User: The target is a DUF1349 domain-containing protein from Rhodospirillaceae: MTPSPPPPDSGLEIDGPALLQKWSARGTHHVLTPLPRGEFWRDQEGTARFAALPGTKYALALSASDVRPPAFASLWPGIELRVTCAARLGAVLAPGIDAWTAERPFVAGDVAAFDGEGADYRVVESDGMSLRLAPHAGAVCVMVRPILTMMVRDWSLGLLEWEGRHPWRLLLEEV

The starting design is a 63-residue minibinder: NDDEEEKKFFKLIFKAVMKIPGVSDEETQKFMVKAQVFVQNMDPDDDLEEPADKLVEILKKAQ

Folding the sequences together gives this model.
Amino acid sequence: MTPSPPPPDSGLEIDGPALLQKWSARGTHHVLTPLPRGEFWRDQEGTARFAALPGTKYALALSASDVRPPAFASLWPGIELRVTCAARLGAVLAPGIDAWTAERPFVAGDVAAFDGEGADYRVVESDGMSLRLAPHAGAVCVMVRPILTMMVRDWSLGLLEWEGRHPWRLLLEEV
Amino acid sequence: NDDEEEKKFFKLIFKAVMKIPGVSDEETQKFMVKAQVFVQNMDPDDDLEEPADKLVEILKKAQ
Repeated sequence: MTPSPPPPDSGLEIDGPALLQKWSARGTHHVLTPLPRGEFWRDQEGTARFAALPGTKYALALSASDVRPPAFASLWPGIELRVTCAARLGAVLAPGIDAWTAERPFVAGDVAAFDGEGADYRVVESDGMSLRLAPHAGAVCVMVRPILTMMVRDWSLGLLEWEGRHPWRLLLEEV
Repeated sequence: NDDEEEKKFFKLIFKAVMKIPGVSDEETQKFMVKAQVFVQNMDPDDDLEEPADKLVEILKKAQ
């Protein structure tokens, strides 16, 4: 049986004052989910209504199985962690708008930008919060890897006795 | 899914959305967010091309 190649480096990093050291893992499964923001009600006719609030916050579910899992003993609900996501979030720049400021920090050196024909655009400068593209005539989508400040909601740690591995799960919500 | 496959997926989606008449920049941004969530919830071994076609059809019907 040919051994499977190792999983690729995801770029995911987790850090914070409550961790003994910054943690990054190959093969961590992560799911970034927008949290609903707004008010739900029913009108006089019983029809469900929703008024969305501006801005989007995210929940993040992380899971993996490691020989040496993260040191979760110091993580309490409400502890803040900084998460450099592997997944990308996007924004659309209108035609003629070359500058963009994100709602949150992002990895400055890892930006994908492309127009509606699929042509790539060069990022001229980025400081990890803002970026500027080379001039373009049409709308451009930018995709960045966000850096989120997240609050610990829950975690769990187990043991797979025949492999000596610890499956773990960490649930986070953006502050 | 690897990073290059995700980029191809988003290029396909953006290309299709930009061809839909009357879609505003705000609607385009909302759809790109939905596409991002969709990709994050997929099995990492799944091919992204067929799901991209399905998402574009859903967007066209919602317009």

Where does it sit?

Advisor: Two binder helices lie across the target's strands and loops. On helix 1, Phe14 nestles among target Val92, Phe114 and Cys141, while Lys11 pairs with target Asp120. Helix 2 hydrogen-bonds to the target backbone. All structures and binding outcomes here are computed, not measured.

User: Trial 1 makes the binder mutations Phe14His, Gln29Trp and Asn41Tyr. What happens?

Advisor: Phe14 occupies that largely nonpolar patch, Gln29 bonds to target Val92's backbone, and Asn41 grazes target Val31. The predicted loss is large, and the variant cannot be placed reliably. A more polar ring at 14 or bulk at 29 may be responsible.

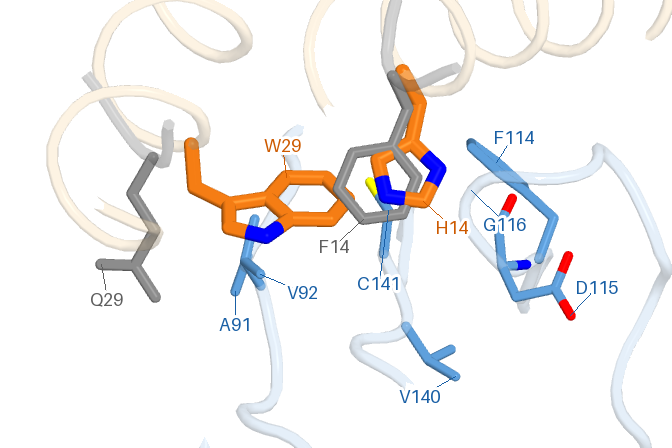
Phe14His and Gln29Trp are overlaid on the earlier pose near target Val92 and Phe114, with old side chains gray, new ones orange and target residues blue. Dashes in these pictures mark polar contacts in a single prediction; only those that persist from model to model count as bonds in the text.

User: What about Asn41Ser alone, at that light contact with target Val31?

Advisor: Predicted binding is essentially unchanged, so the start remains the current lead. Ser41 has no lasting contact, suggesting a peripheral position, although binder Gln29's backbone bond drops out.

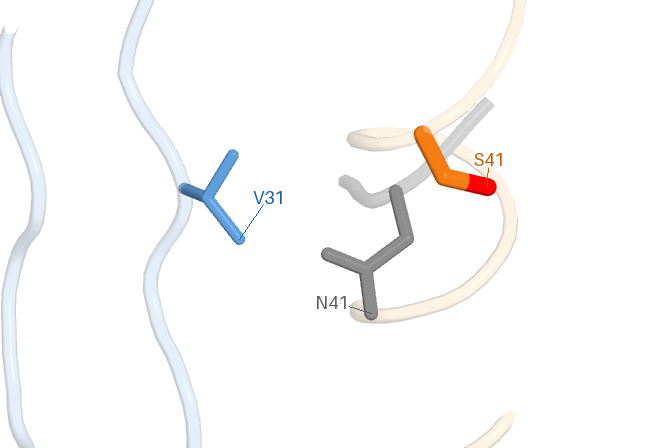
Asn41Ser is shown beside target Val31.

User: Trial 3 combines Phe10Tyr, Asp25Glu and Met32Leu.

Advisor: Phe10 rests on target Met143, Asp25 skims target Ala94 and Pro95, and Met32 brushes target Val92 and Cys141. Binding is expected to stay about the same, and nothing is kept. Tyr10 retains Met143, Glu25 meets Val92 and Ala94, and Leu32 meets Cys141, with no evident benefit from the added packing.

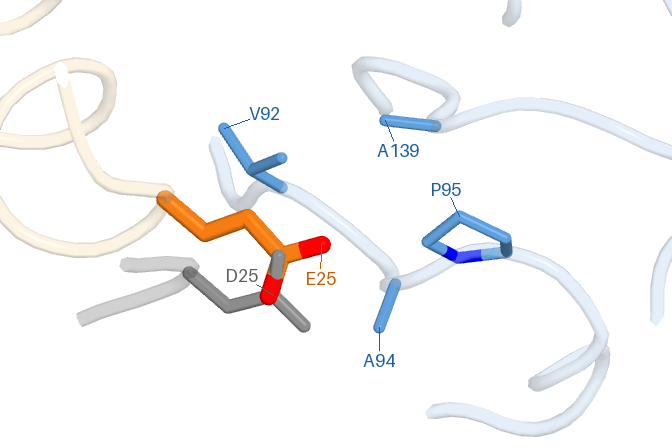
Asp25Glu appears near target Val92 and Ala94.

User: How does Gln36Thr fare?

Advisor: Gln36 lies against target Arg88 and Leu89, hydrogen-bonding to Arg88's backbone. The mutation is predicted to strengthen binding and gives the new lead. Thr36 keeps the bond, while binder Phe10 gains target Phe114, binder Met32 gains target Cys141, and binder Met18 leaves target Gly116. A shorter side chain may let the helices settle more snugly.

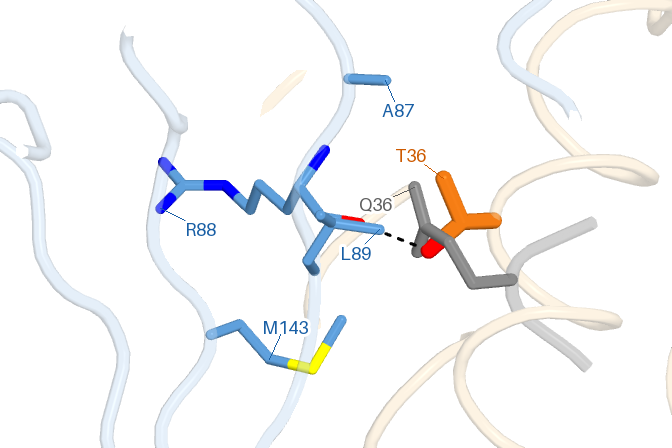
Gln36Thr is shown with target Arg88 and Leu89.

User: Trial 5 adds Phe10Gln, Phe14Met and Lys15Arg to that lead.

Advisor: Phe10 touches target Phe114 and Met143, Phe14 fills its patch, and Lys15 leans on target Gly116. The variant is expected to be a far weaker binder, with no dependable placement. Removing both rings probably strips away important hydrophobic packing.

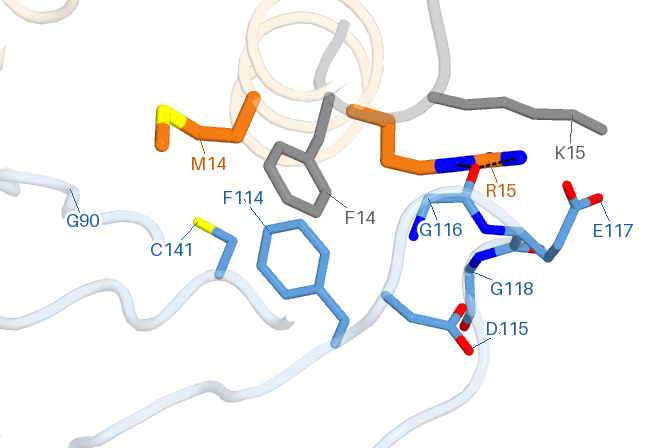
Phe14Met and Lys15Arg appear near target Phe114 and Gly116.

User: And Phe10Met, Phe14Thr and Gln29Phe?

Advisor: These replace the same rings, plus the glutamine bonded to target Val92. A large loss is predicted, and the pose is uncertain. Threonine may be too small for the patch, though Phe14 has only changed alongside other residues.

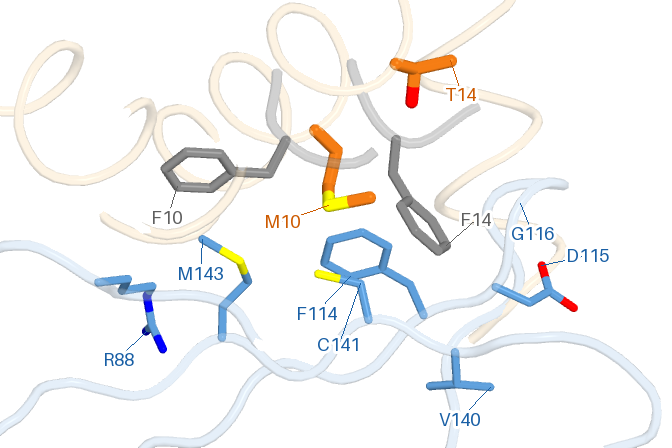
Phe14Thr and Phe10Met are overlaid on the earlier pose by target Phe114, Cys141 and Met143.

User: Trial 7 brings Ala16Gly, Thr28Ala and Val33Asn.

Advisor: Ala16 has no persistent contact, Thr28 touches target Val92, and Val33 touches target Pro34. This is a predicted gain, and all three carry forward. Gly16 stays off the target and Ala28 only grazes Val92, but Asn33 meets target Leu89 and hydrogen-bonds to target Gly90's backbone. Binder Met32 also reaches target Met143. An amide satisfying exposed strand backbone is a plausible cause, though it isn't isolated.

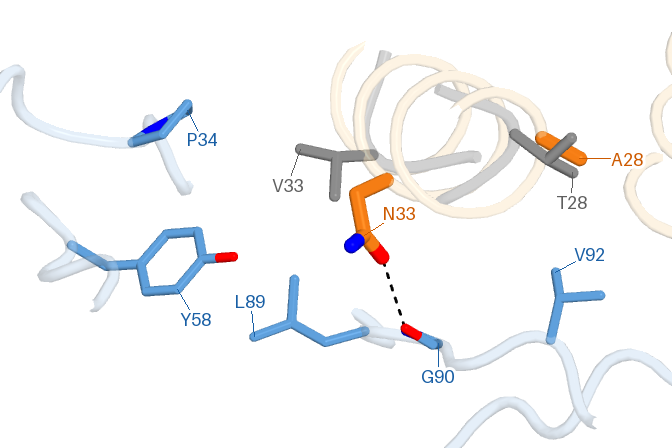
Val33Asn and Thr28Ala are shown with target Leu89, Gly90 and Val92.

User: What does Glu26Gly do?

Advisor: Glu26 makes no regular contact with the target. The prediction hardly moves, and the current lead stands. Gly26 makes none either, which likely explains the tolerance.

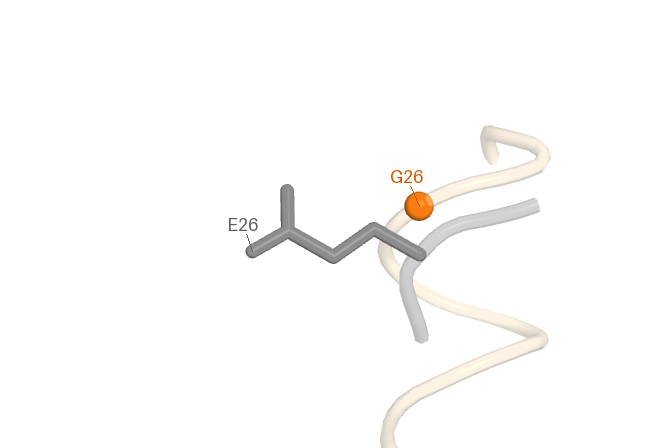
Glu26Gly is shown with no target residue near enough to draw.

User: Trial 9 has Lys7Phe, Asp25Tyr and Gln29Asn.

Advisor: In the current lead, Lys7 pairs with target Asp120, Asp25 touches target Val92, and Gln29 bonds to Val92's backbone. The set is predicted to weaken binding. Phe7 meets target Arg88 and Ala112, Tyr25 spreads onto target Ala94, Pro95 and Ala139, and Asn29 bonds to target Ala91 instead. Binder Lys15 and Met32 lose packing, so the shorter amide or the new rings may shift the helices.

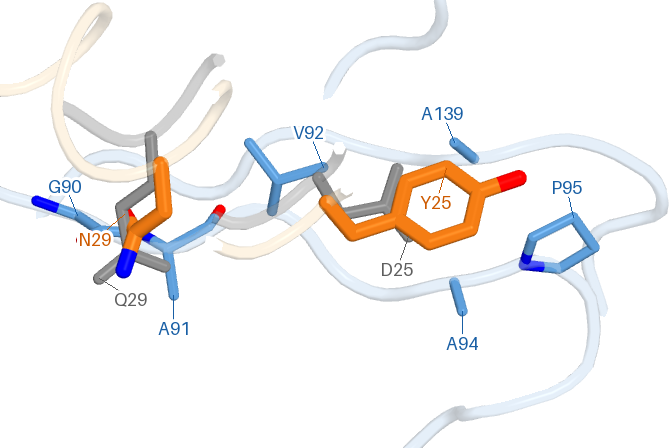
Asp25Tyr and Gln29Asn appear by target Ala91, Val92 and Pro95.

User: What about Thr36Ser?

Advisor: Thr36 rests against target Arg88 and bonds to its backbone. No real change in binding is predicted, so threonine stays. Ser36 loses the packing but keeps the bond, suggesting that a small hydroxyl side chain suffices.

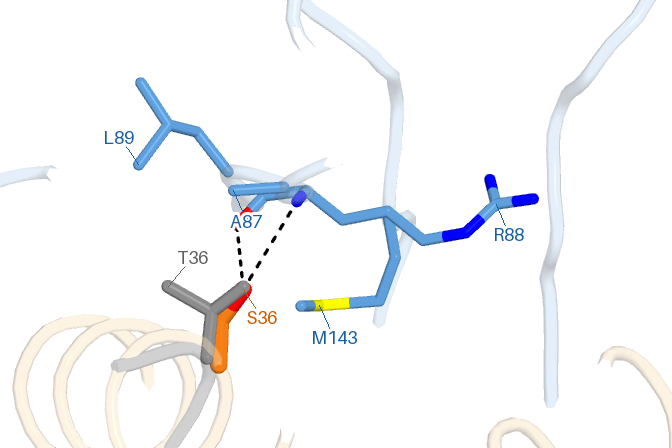
Thr36Ser is shown beside target Arg88.

User: Trial 11 combines Phe10Trp, Lys11Arg and Asn41His.

Advisor: Phe10 touches target Arg88, Phe114 and Met143. Lys11 bonds to target Asp120 and Gly118's backbone, and Asn41 skims target His29. Binding is predicted to weaken sharply. Trp10 keeps the same partners and His41 grazes target Val31, while Arg11 holds the salt bridge but loses the backbone bond. Binder Lys7 loses Asp120, and binder Met32 loses Met143. The larger residues may crowd this area.

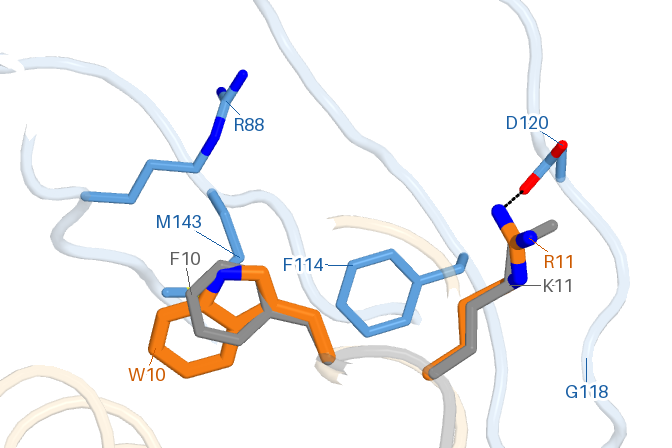
Lys11Arg and Phe10Trp appear with target Phe114, Gly118 and Asp120.

User: And Asn1Glu, Gln40Ile and Asn41Ser?

Advisor: Asn1 is free of the target, Gln40 lies on target Ala87, and Asn41 is marginal. The result is a large predicted loss. Ile40 merely brushes target His30, and neither Glu1 nor Ser41 engages. Since Asn41Ser is neutral in the starting design, losing glutamine's reach is the likelier cause.

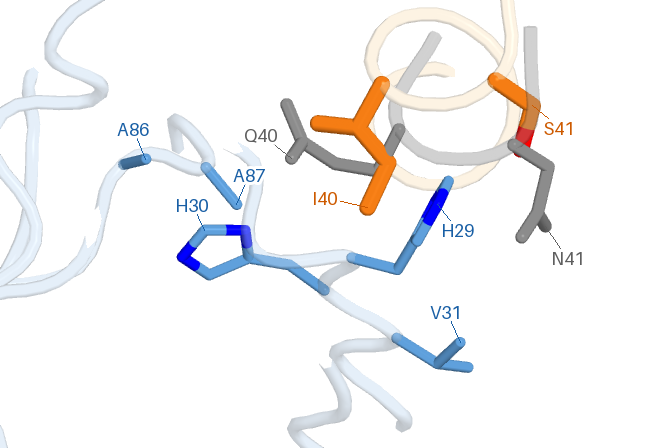
Gln40Ile and Asn41Ser are shown near target His30 and Ala87.

User: Trial 13 makes Glu6Gln, Asp25Leu and Phe38Ile.

Advisor: Glu6 grazes target Arg88, Asp25 touches target Val92, and Phe38 has no stable target partner. This is expected to be a weaker binder. Gln6 and Ile38 are off the target, Leu25 moves to target Ala94, and binder Met32 loses target Met143. The contacts give no clear cause; lost charge near Arg88 or altered packing within the binder could contribute.

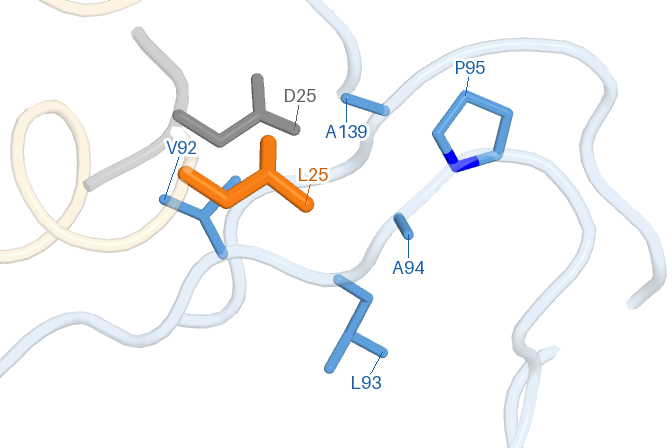
Asp25Leu appears beside target Val92 and Ala94.

User: What follows from Lys11Glu?

Advisor: Lys11 lies along target Phe114, bonding to target Gly118 and Asp120. This single mutation is predicted to weaken binding greatly, leaving no trustworthy pose. Glutamate probably repels Asp120, and it cannot donate lysine's hydrogen bond.

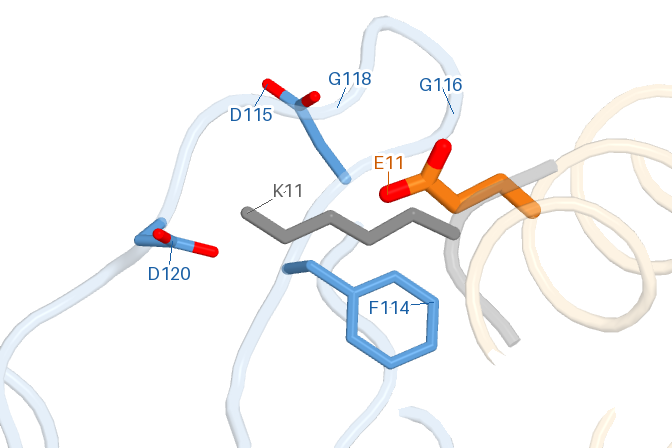
Lys11Glu is shown with target Phe114, Gly118 and Asp120.

User: Trial 15 has Lys7Leu, Phe10His and Asp25Leu.

Advisor: Lys7 pairs with target Asp120, Phe10 touches target Arg88, Phe114 and Met143, and Asp25 meets target Val92. The variant is expected to be a stronger binder and becomes the current lead. Leu7 rests on target Arg88 and Ala112, His10 keeps only Met143, and Leu25 covers target Val92 and Ala94. Binder Glu6 gains a bond to Arg88's backbone, and binder Gln40 reaches target Val31. The leucines plausibly suit these aliphatic surfaces, but Asp25Leu also appears in trial 13's predicted loss, so credit belongs to the combination.

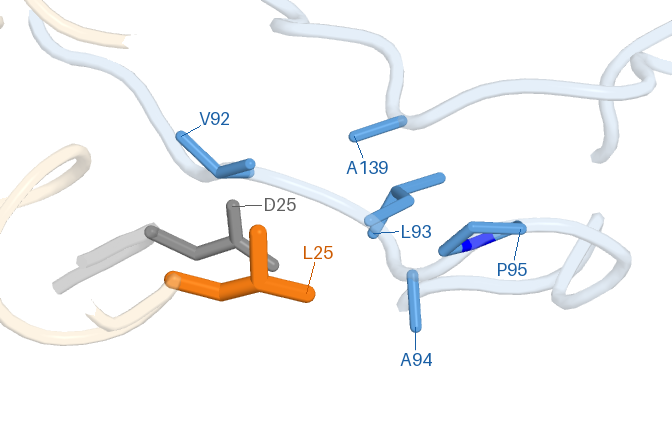
Asp25Leu is shown near target Val92, Ala94 and Pro95.

User: How about Glu6Met, Leu25Met and Met32Trp?

Advisor: Glu6 and Leu25 hold the contacts just described, and Met32 sits on target Phe114, Cys141 and Met143. A steep loss is predicted. Met6 disengages, Met25 trades target Val92 for Ala139, and Trp32 adds target Gly90 and Val92. Binder Asn33 and Thr36 lose their backbone bonds, suggesting that the bulky indole props helix 2 away from the strand.

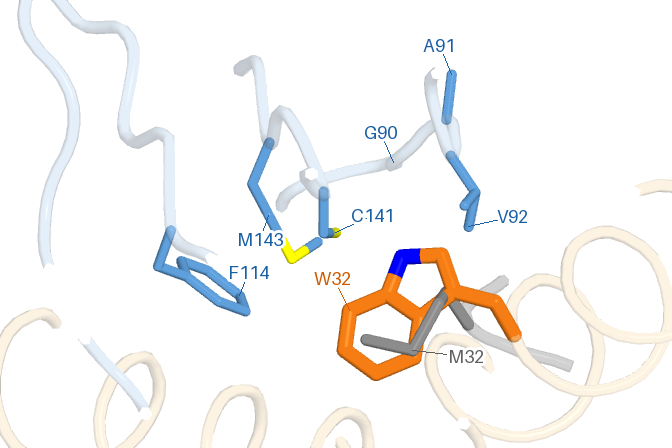
Met32Trp appears among target Gly90, Phe114, Cys141 and Met143.

User: Trial 17 is Thr36Glu, at the threonine bonded to target Arg88.

Advisor: It is predicted to weaken binding. Glu36 keeps the backbone bond and adds target Ala87, but forms no salt bridge with Arg88. Binder Glu6 loses its bond, and binder Met32 loses target Phe114 and Met143. As with glutamine here, length may hinder neighboring packing.

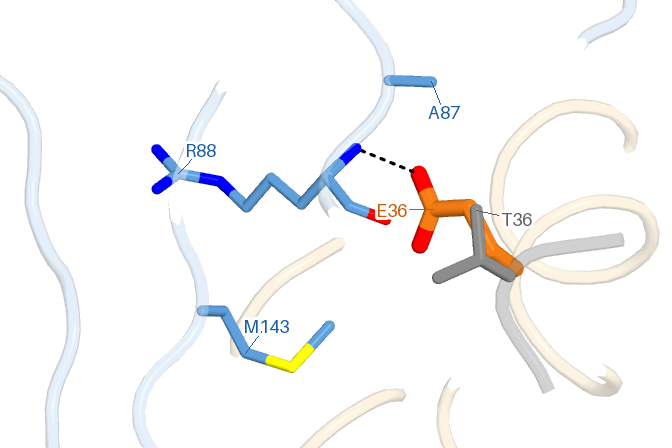
Thr36Glu is shown by target Ala87, Arg88 and Met143.

User: And Leu7Met, Lys11Gln and Gln40Trp?

Advisor: Leu7 touches target Arg88 and Ala112, Lys11 bonds to target Gly118 and Asp120, and Gln40 bonds to target Leu32's backbone. The predicted loss is large. Met7 keeps its partners, but Gln11 loses the Gly118 bond and trades the salt bridge for a hydrogen bond. Trp40 leaves Leu32 for target His30, Ala86 and Ala87. The lost polar anchors probably matter most.

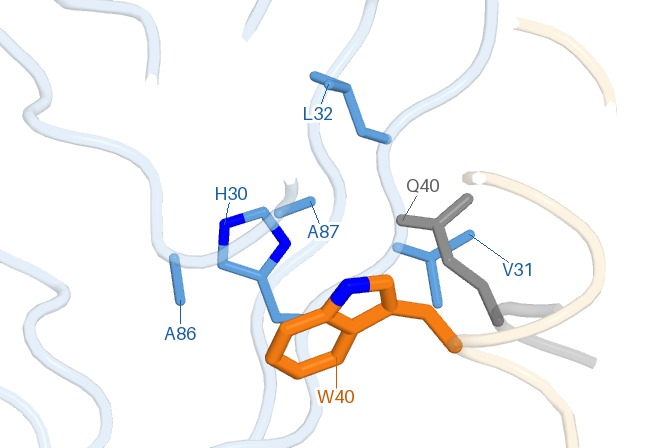
Gln40Trp appears near target His30, Leu32 and Ala87.

User: Which design comes out best, and what does this target want?

Advisor: The trial 15 design is expected to be a far stronger binder than the start, with a confidently modelled interface. It carries Lys7Leu, Phe10His, Ala16Gly, Asp25Leu, Thr28Ala, Val33Asn and Gln36Thr.

Its sequence is: NDDEEELKFHKLIFKGVMKIPGVSLEEAQKFMNKATVFVQNMDPDDDLEEPADKLVEILKKAQ

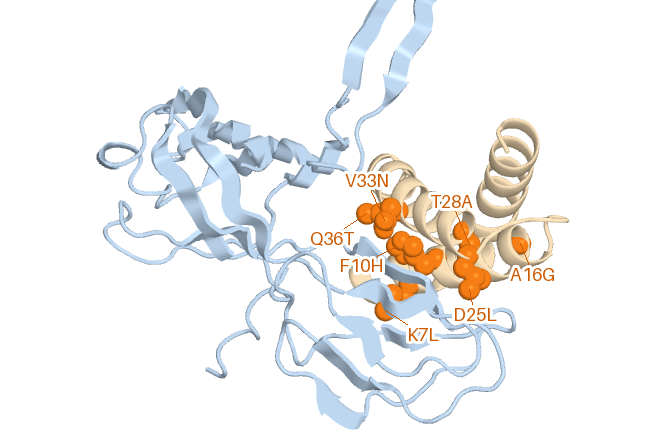
The final complex shows the target in pale blue, the binder in pale orange and the mutated side chains as orange spheres.

On binder helix 1, the predictions favor Lys11 for target Asp120 and Gly118, and Phe14 for the patch around target Phe114 and Cys141. On helix 2, they favor polar side chains that reach target backbone: Gln29 to Val92, Asn33 to Gly90, a short threonine or serine at 36 to Arg88, and Gln40 to Leu32. Binder Leu7, Leu25 and Met32 supply moderately sized nonpolar packing. Among these, only positions 11 and 36 are tested alone, so the rest is inferred from combinations.

The predictions disfavor an acid at binder position 11, a long side chain at 36, replacing Phe14, and large rings at 29, 32 or 40. Extra packing appears to be a poor trade when it costs hydrogen bonds to this target's backbone.